The starting design is a nanobody against a bacterial protein containing a RodZ-like C-terminal domain, and it sits mostly across the target's β-strands.

Target: MATPSPSEAVKRPQIPAKYVLTVSAQEDSWIKVSIDQGTPSEHTLKAGGQIRLEGQNGFNLLIGNAGGIRLNLDGKPVQVPGKRGEVVNLHLP

Starting nanobody: QVQLQESGGGLVQPGGSLRLSCAASGRTISDNPVSWFRQAPGKEREFVAVAASSDGPTFYADSVQGRFTVSRDDAKNTVYLQMNSLKPEDTAVYYCAIYIMTRNYYFYEYWGQGTQVTVSA

Co-folded model of the target and the binder:
């Protein structure tokens, strides 16, 4: 006996992210980021805050307060140069 | 390209105030972070303050928190550093810097020539 099948959701192909960048703030801070050479966006982070960014080719970051930011790329910590309040540029990976 | 010119430095007594200006030419800077740094003789350049954008957050070094304020006047394409309650340890050459990131992974950092602030009894 066949029961009527529920309509299956149409799954659209998605390209999995090649890189996952987690930005964690230990102090109030901000970043400006261009993902895959796209238009830069600005993100303000409160202490204890975190954002997750996904990209295929990479990230161009401006970070300040640099001493208050921790980066993790695909599960691996990334050193952030610069002291509290300083603005630094990083290209990842 | 952008050029930055600091002004407003001078000799002041302890407890006094000065307002530094960082005037930019060559492009509108309202969407770009602008920092103030200072360098005393024989010391490394140290961070003083930053404004992320015209509407963005500001951050200050602990040594100037509560005494210095960064502000912008977008119509004049200028960033200011108001320095109050000045102390002899604030004596330094003060520089502004602007950071410009483009979508094609280019990054540009421009610095002004500096303005001398001397706080002496």
């Amino acid at each position: 006996m066949a029961t009527p099948s529920p309509s299956e959701a149409v799954k659209r192909p998605q390209i999995p992210a090649k890189y996952v960048l987690t930005v964690s703030a230990q102090e109030d801070s901000w970043i400006k980021v261009s993902i895959d050479q796209g238009t830069p966006s600005e993100h303000t982070l409160k202490a204890g805050g975190q954002i997750r960014l996904e990209g295929q080719n990479g990230f161009n970051l401006l970070i300040g307060n640099a001493g208050g930011i921790r980066l993790n790329l695909d599960g691996k910590p990334v050193q952030v140069p610069g002291k509290r309040g300083e603005v630094v540029n990083l290209h990842l990976p | 390209q952008v050029q930055l010119q600091e002004s407003g430095g001078g000799l002041v007594q302890p407890g006094g105030s000065l307002r530094l200006s960082c005037a930019a030419s060559g492009r509108t800077i309202s969407d770009n972070p602008v920092s103030w740094f200072r360098q005393a003789p024989g010391k490394e350049r140290e961070f003083v303050a930053v404004a992320a954008s015209s509407d963005g957050p500001t951050f200050y070094a602990d040594s100037v928190q509560g005494r210095f304020t960064v502000s912008r006047d977008d119509a004049k394409n200028t960033v200011y550093l108001q320095m109050n309650s000045l102390k002899p340890e604030d004596t330094a050459v003060y520089y502004c810097a602007i950071y410009i990131m483009t979508r094609n992974y280019y990054f540009y950092e421009y610095w002004g020539q500096g303005t001398q602030v001397t706080v002496s009894a």

Numbering runs sequentially along each chain, not by an antibody scheme. All structures and binding outcomes here are computed, not measured.

The binder's P33 (CDR1) and A52, P57 and F59 (CDR2) gather around target W30, while its D31 makes a backbone hydrogen bond to target K32. In CDR3, M101 lies across target K32, V33, P40 and N60 to L62, with Y99, Y105 and F107 covering neighbouring surface. Framework D62 forms a salt bridge with target R84.

The first variant swaps Y to W at position 105, and predicted affinity is about the same. The tyrosine rests against target Q37, N60 and H91. The larger indole keeps these, reaches target G58 and F59, and comes with a backbone hydrogen bond to H91. There seems to be room for a bigger ring but little reward, so Y105 stays.

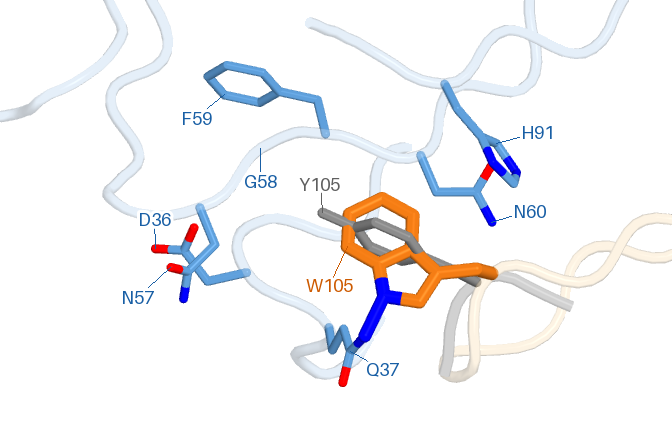
Y to W at 105 near target Q37, N60 and H91, with the old side chain gray, the new one orange and target residues blue. Throughout, dashed lines are the polar contacts of just the one model drawn; only those that persist from model to model count as bonds in the text.

Swapping T to Y at position 102 also leaves predicted binding level. The threonine only grazes target N60, and the tyrosine finds no lasting partner. Binder N104 gains hydrogen bonds to target S34 and Q37 while M101 loses target K32 and L62, possibly an even trade. The swap is dropped.

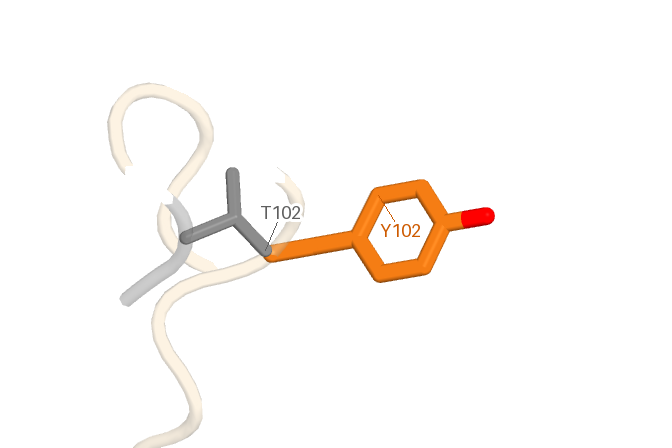
T to Y at 102, with no target residue near enough to draw.

Y to L at position 106 makes no real difference to predicted affinity. Either side chain just brushes target N60, so the ring probably contributes little directly. Binder M101 loses target L62, and the starting design remains the reference.

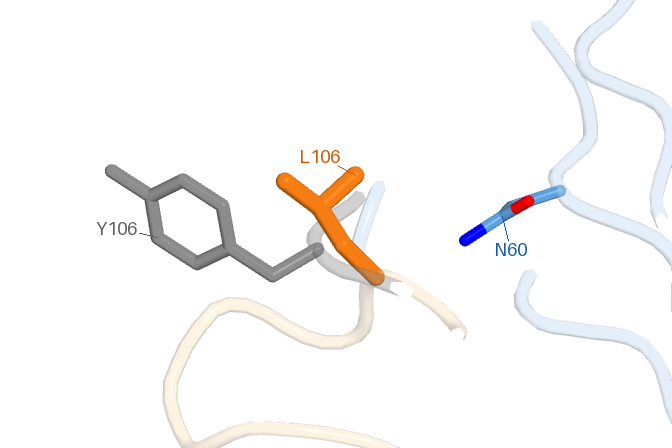
Y to L at 106, beside target N60.

With Y to H at position 105, predicted affinity is again essentially unchanged. The smaller, more polar ring gives up target H91 but hydrogen-bonds to the backbone of target Q37, and its own backbone bonds to N60. Binder Y106 picks up H91, which may help compensate. The tyrosine is kept.

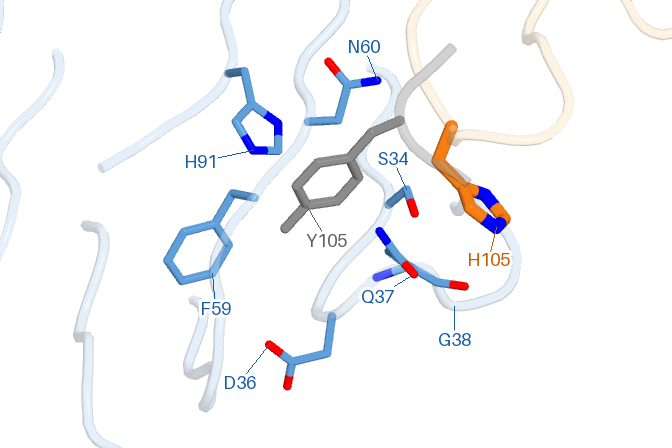
Y to H at 105, with target Q37, N60 and H91.

A to L at position 52 is predicted to strengthen binding. Alanine touches only target W30, whereas leucine also reaches target E42 and makes a backbone hydrogen bond to K32. The nanobody settles differently, losing its salt bridge to target R84. A longer hydrophobic side chain plausibly fills the space beside the tryptophan better, and this becomes the best design so far.

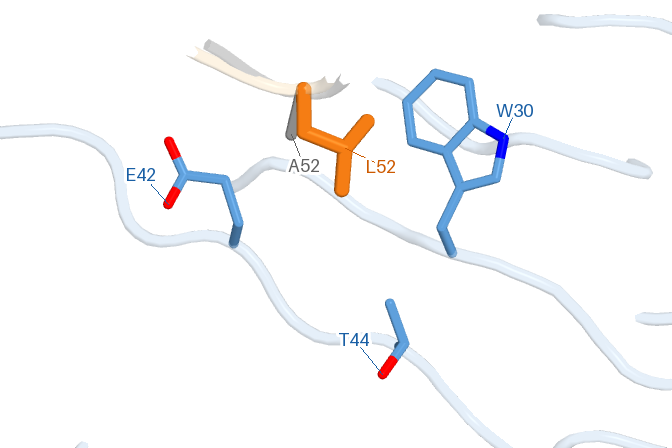
A to L at 52 near target W30, E42 and T44, with the old binder laid onto the new pose.

On that background, F to M at position 107 has little effect on predicted affinity. The phenylalanine touches target K32, L61, L62 and N89, with a backbone hydrogen bond to N89. Methionine keeps only the side-on contact with L62 and N89, but the binder moves and M101 gains target K32 and N60, perhaps offsetting the loss. F107 stays.

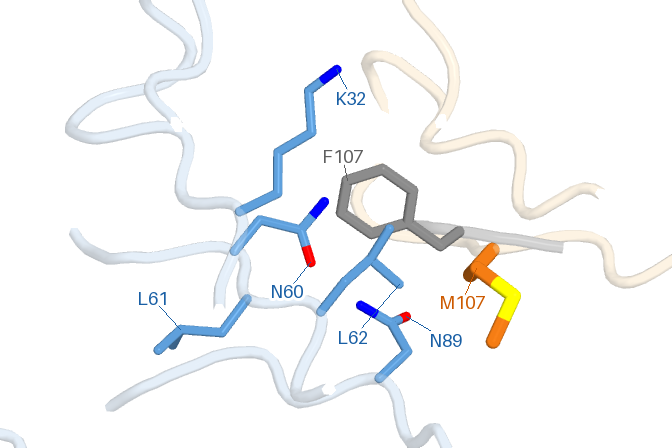
F to M at 107, among target K32, L61, L62 and N89.

Y to F at position 99 makes predicted affinity much higher. Tyrosine contacts target L62 and V87, and phenylalanine only V87. Meanwhile binder P33 regains target W30 and M101 gains K32 and N60, though L52 loses its backbone hydrogen bond. Removing a hydroxyl beside two greasy residues may spare the cost of stripping away its water, but the contacts alone don't explain so large a gain. F99 joins L52 in the best design so far.

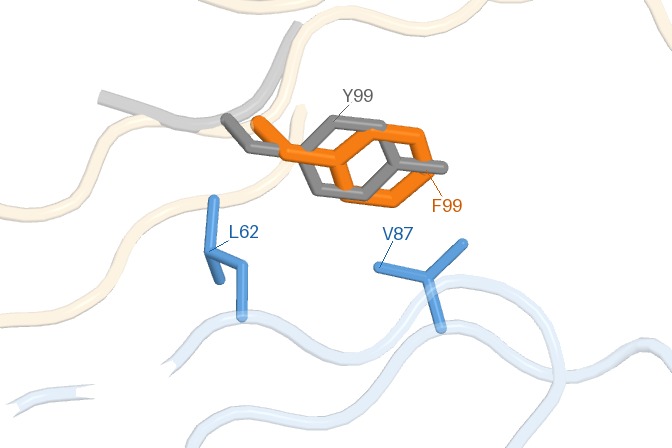
Y to F at 99, next to target L62 and V87.

P to R at position 57 is predicted to weaken binding. Proline leans on target E42, and arginine, despite its opposite charge, makes no salt bridge with that glutamate and lies against T44 instead. Binder L52 loses E42 too. The rigid proline may be holding CDR2 in shape, and it is retained.

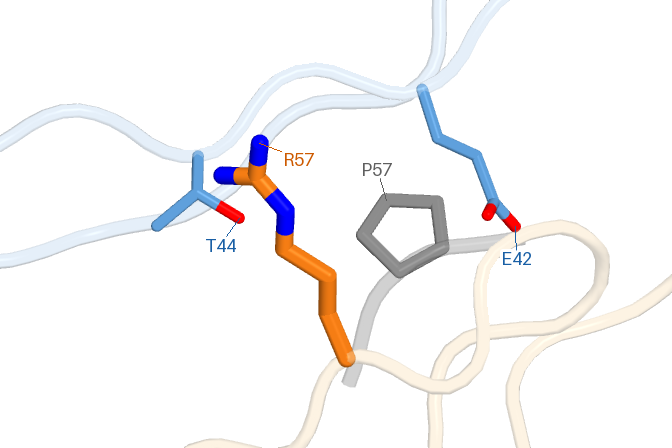
P to R at 57, with target E42 and T44.

For P to V at position 33, predicted affinity holds roughly steady. Valine keeps proline's contacts with target W30 and L62 and loses K32, while binder L52 recovers its backbone hydrogen bond to K32. Another compact hydrophobic residue apparently serves as well, so the design is left alone.

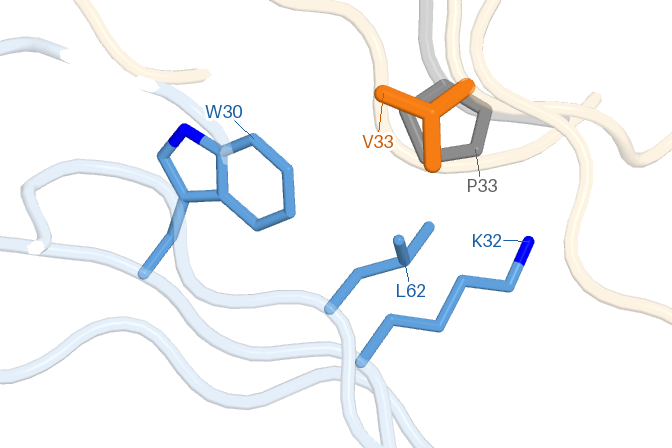
P to V at 33, against target W30, K32 and L62.

T to I at position 102 gives lower predicted affinity. In the best design so far, T102 makes a backbone hydrogen bond to target N60. Isoleucine has no persistent contact, the binder repositions, and its P33 and M101 both lose target K32. The earlier tyrosine had no such bond to lose, which may be why it was tolerated. T102 stays.

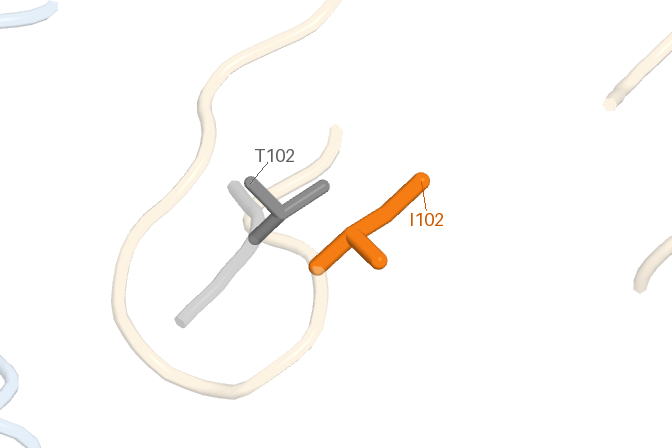
T to I at 102, with no target residue within drawing range.

Y to H at position 105, now alongside L52 and F99, is predicted to weaken binding sharply. Here the tyrosine hydrogen-bonds to target Q37 and also touches N60 and H91. Histidine keeps only H91, and binder T102 loses its bond to N60. The same swap was neutral in the starting design, where histidine made hydrogen bonds of its own, so its cost seems to depend on how the loop sits. It is discarded.

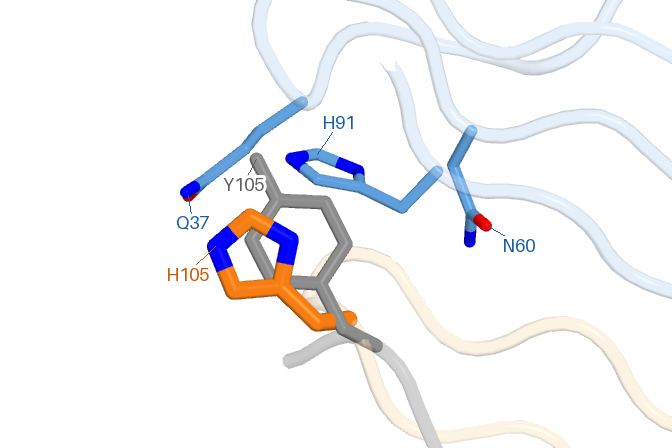
Y to H at 105, shown with target Q37, N60 and H91.

With Y to E at position 106, predicted affinity is higher. Neither residue has a consistent contact with the target, so the contacts don't explain the result. Since leucine was neutral here in the starting design, an effect of the charge on the loop or on longer-range attraction is conceivable, but that is a guess. The best design so far now carries L52, F99 and E106.

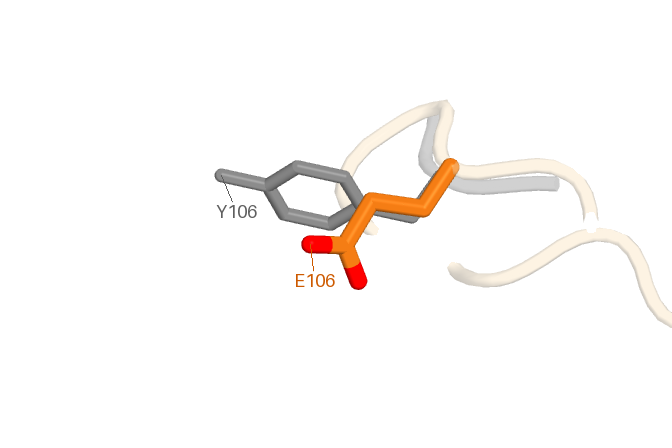
Y to E at 106, with no target residue close enough to show.

F to I at position 99 lowers predicted affinity. Isoleucine keeps target V87 and adds L62, but the binder shifts, pulling its P33 off target K32 and L62 and its V50 off W30. Taken with the tyrosine result, this suggests the site prefers a flat, nonpolar ring, so F99 remains.

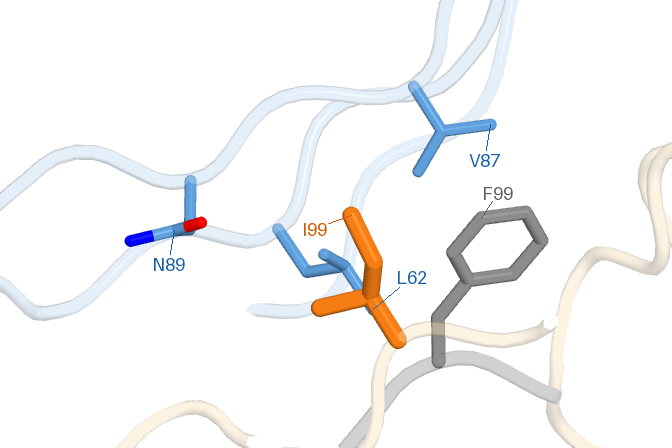
F to I at 99, near target L62, V87 and N89.

D to K at position 31 is predicted to weaken binding. The backbone hydrogen bond to target K32 survives, but the nanobody sits differently, with V50 leaving target W30 and L52 leaving E42. Putting a positive charge near the target's lysine may be the trouble, and the aspartate is kept.

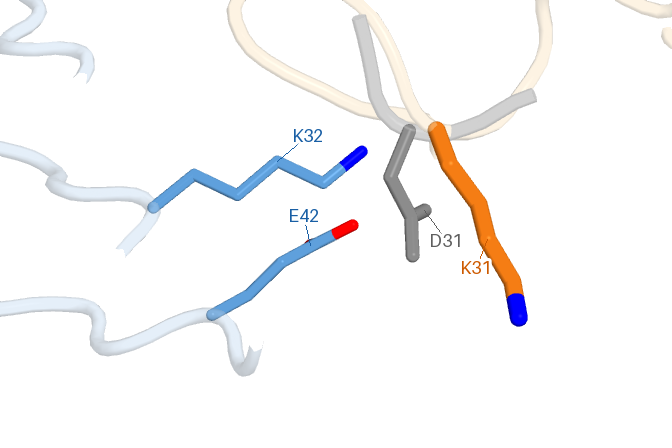
D to K at 31 by target K32 and E42, with the old binder overlaid on the new pose.

After S to N at position 53, predicted affinity is much lower. Serine only skims target E42, while asparagine hydrogen-bonds to it. However, the binder moves, and its P33, V50 and L52 lose target K32, W30 and E42 respectively. The new bond seems a poor exchange for that packing, so S53 stays.

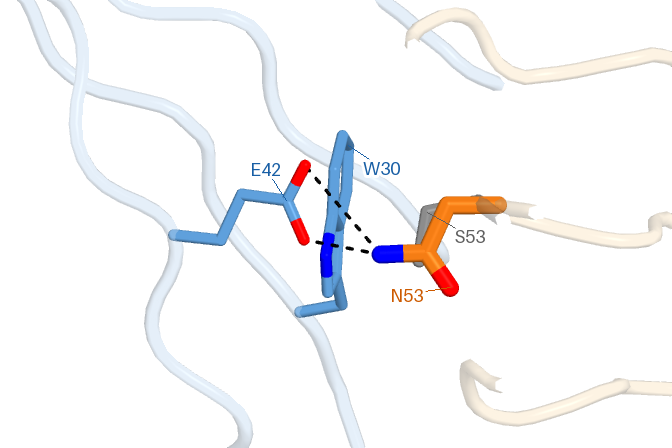
S to N at 53 near target W30 and E42, with the old binder superposed on the new pose.

P to N at position 57 brings a large drop in predicted affinity. Proline touches target E42 and T44, and asparagine only T44. As with arginine, binder L52 loses target E42 and P33 loses L62, and a new salt bridge from binder E44 to target K83 doesn't make up for it. This again suggests that the proline organizes its surroundings, and it is kept.

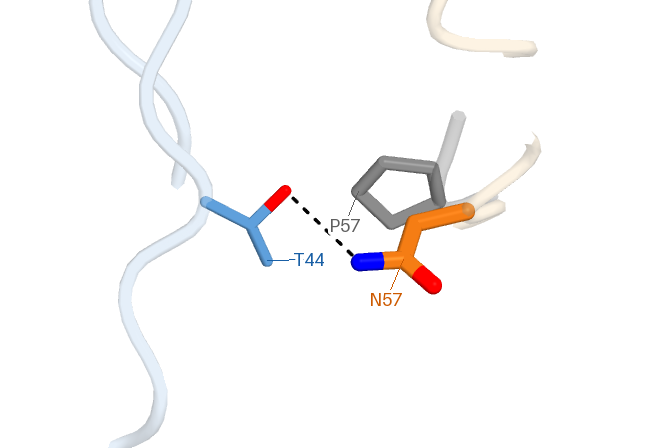
P to N at 57, beside target T44.

M to L at position 101 is predicted to weaken binding greatly. Methionine spans target K32, V33, N60, L61 and L62, while leucine reaches only N60 and L62. Both are hydrophobic, so shape is the likely difference: a long, flexible, unbranched chain can lie across the strands where a shorter, forked one cannot. M101 remains.

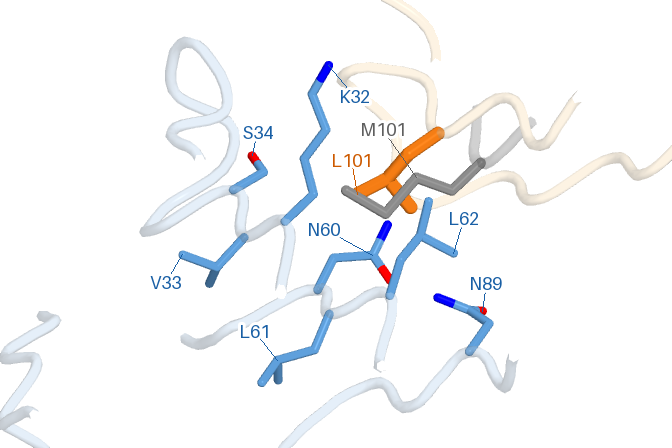
M to L at 101, among target K32, V33, N60, L61 and L62.

P to Y at position 33 leaves predicted affinity far lower. Tyrosine keeps proline's contacts with target W30, K32 and L62 and adds a hydrogen bond to E42, but binder L52 loses its own hold on E42. Given that valine was tolerated, the bulky ring probably crowds this spot. The swap is rejected.

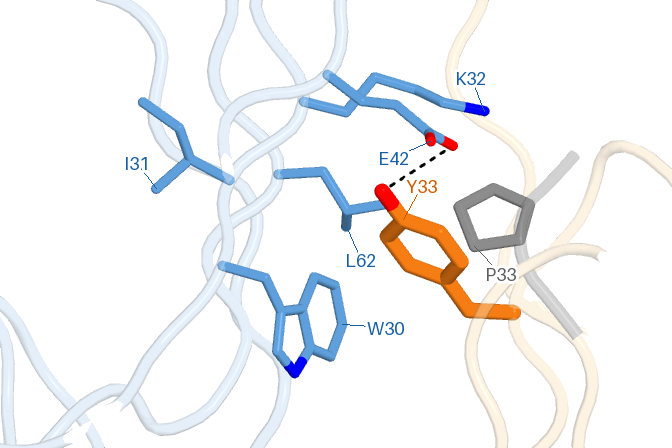
P to Y at 33, with target W30, K32, E42 and L62.

The best design overall carries three swaps: A to L at 52, Y to F at 99 and Y to E at 106. Its predicted affinity is much higher than the starting design's, and its interface is modelled with confidence.

Final nanobody: QVQLQESGGGLVQPGGSLRLSCAASGRTISDNPVSWFRQAPGKEREFVAVALSSDGPTFYADSVQGRFTVSRDDAKNTVYLQMNSLKPEDTAVYYCAIFIMTRNYEFYEYWGQGTQVTVSA

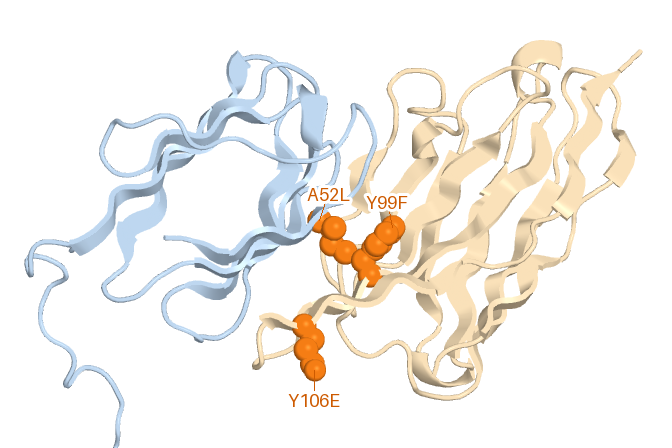
The final complex, with the target pale blue, the binder pale orange and the swapped side chains as orange spheres.

The predictions favor a binder that covers two neighbouring patches on this target. Target W30 is enclosed by binder P33, F47, V50, L52 and F59, with P57 alongside on target E42 and T44. This side does best with leucine at 52, proline at 57, a small serine at 53 and something compact and hydrophobic at 33. The other patch runs from target K32 through N60 and L62 to V87, N89 and H91. It favors methionine at 101, phenylalanine at 99 and a large aromatic at 105, while phenylalanine and methionine both serve at 107. Keeping D31 and T102, whose backbones can bond to the target, is also favored, as is glutamate at 106 for reasons the contacts don't reveal.

The things to avoid are bulk at 33, a branched chain at 99, 101 or 102, lysine at 31, and histidine at 105 once L52 and F99 are in place. Polar swaps near target E42 also deserve caution, because even those that gain a hydrogen bond to it disturb nearby packing and are predicted to weaken binding.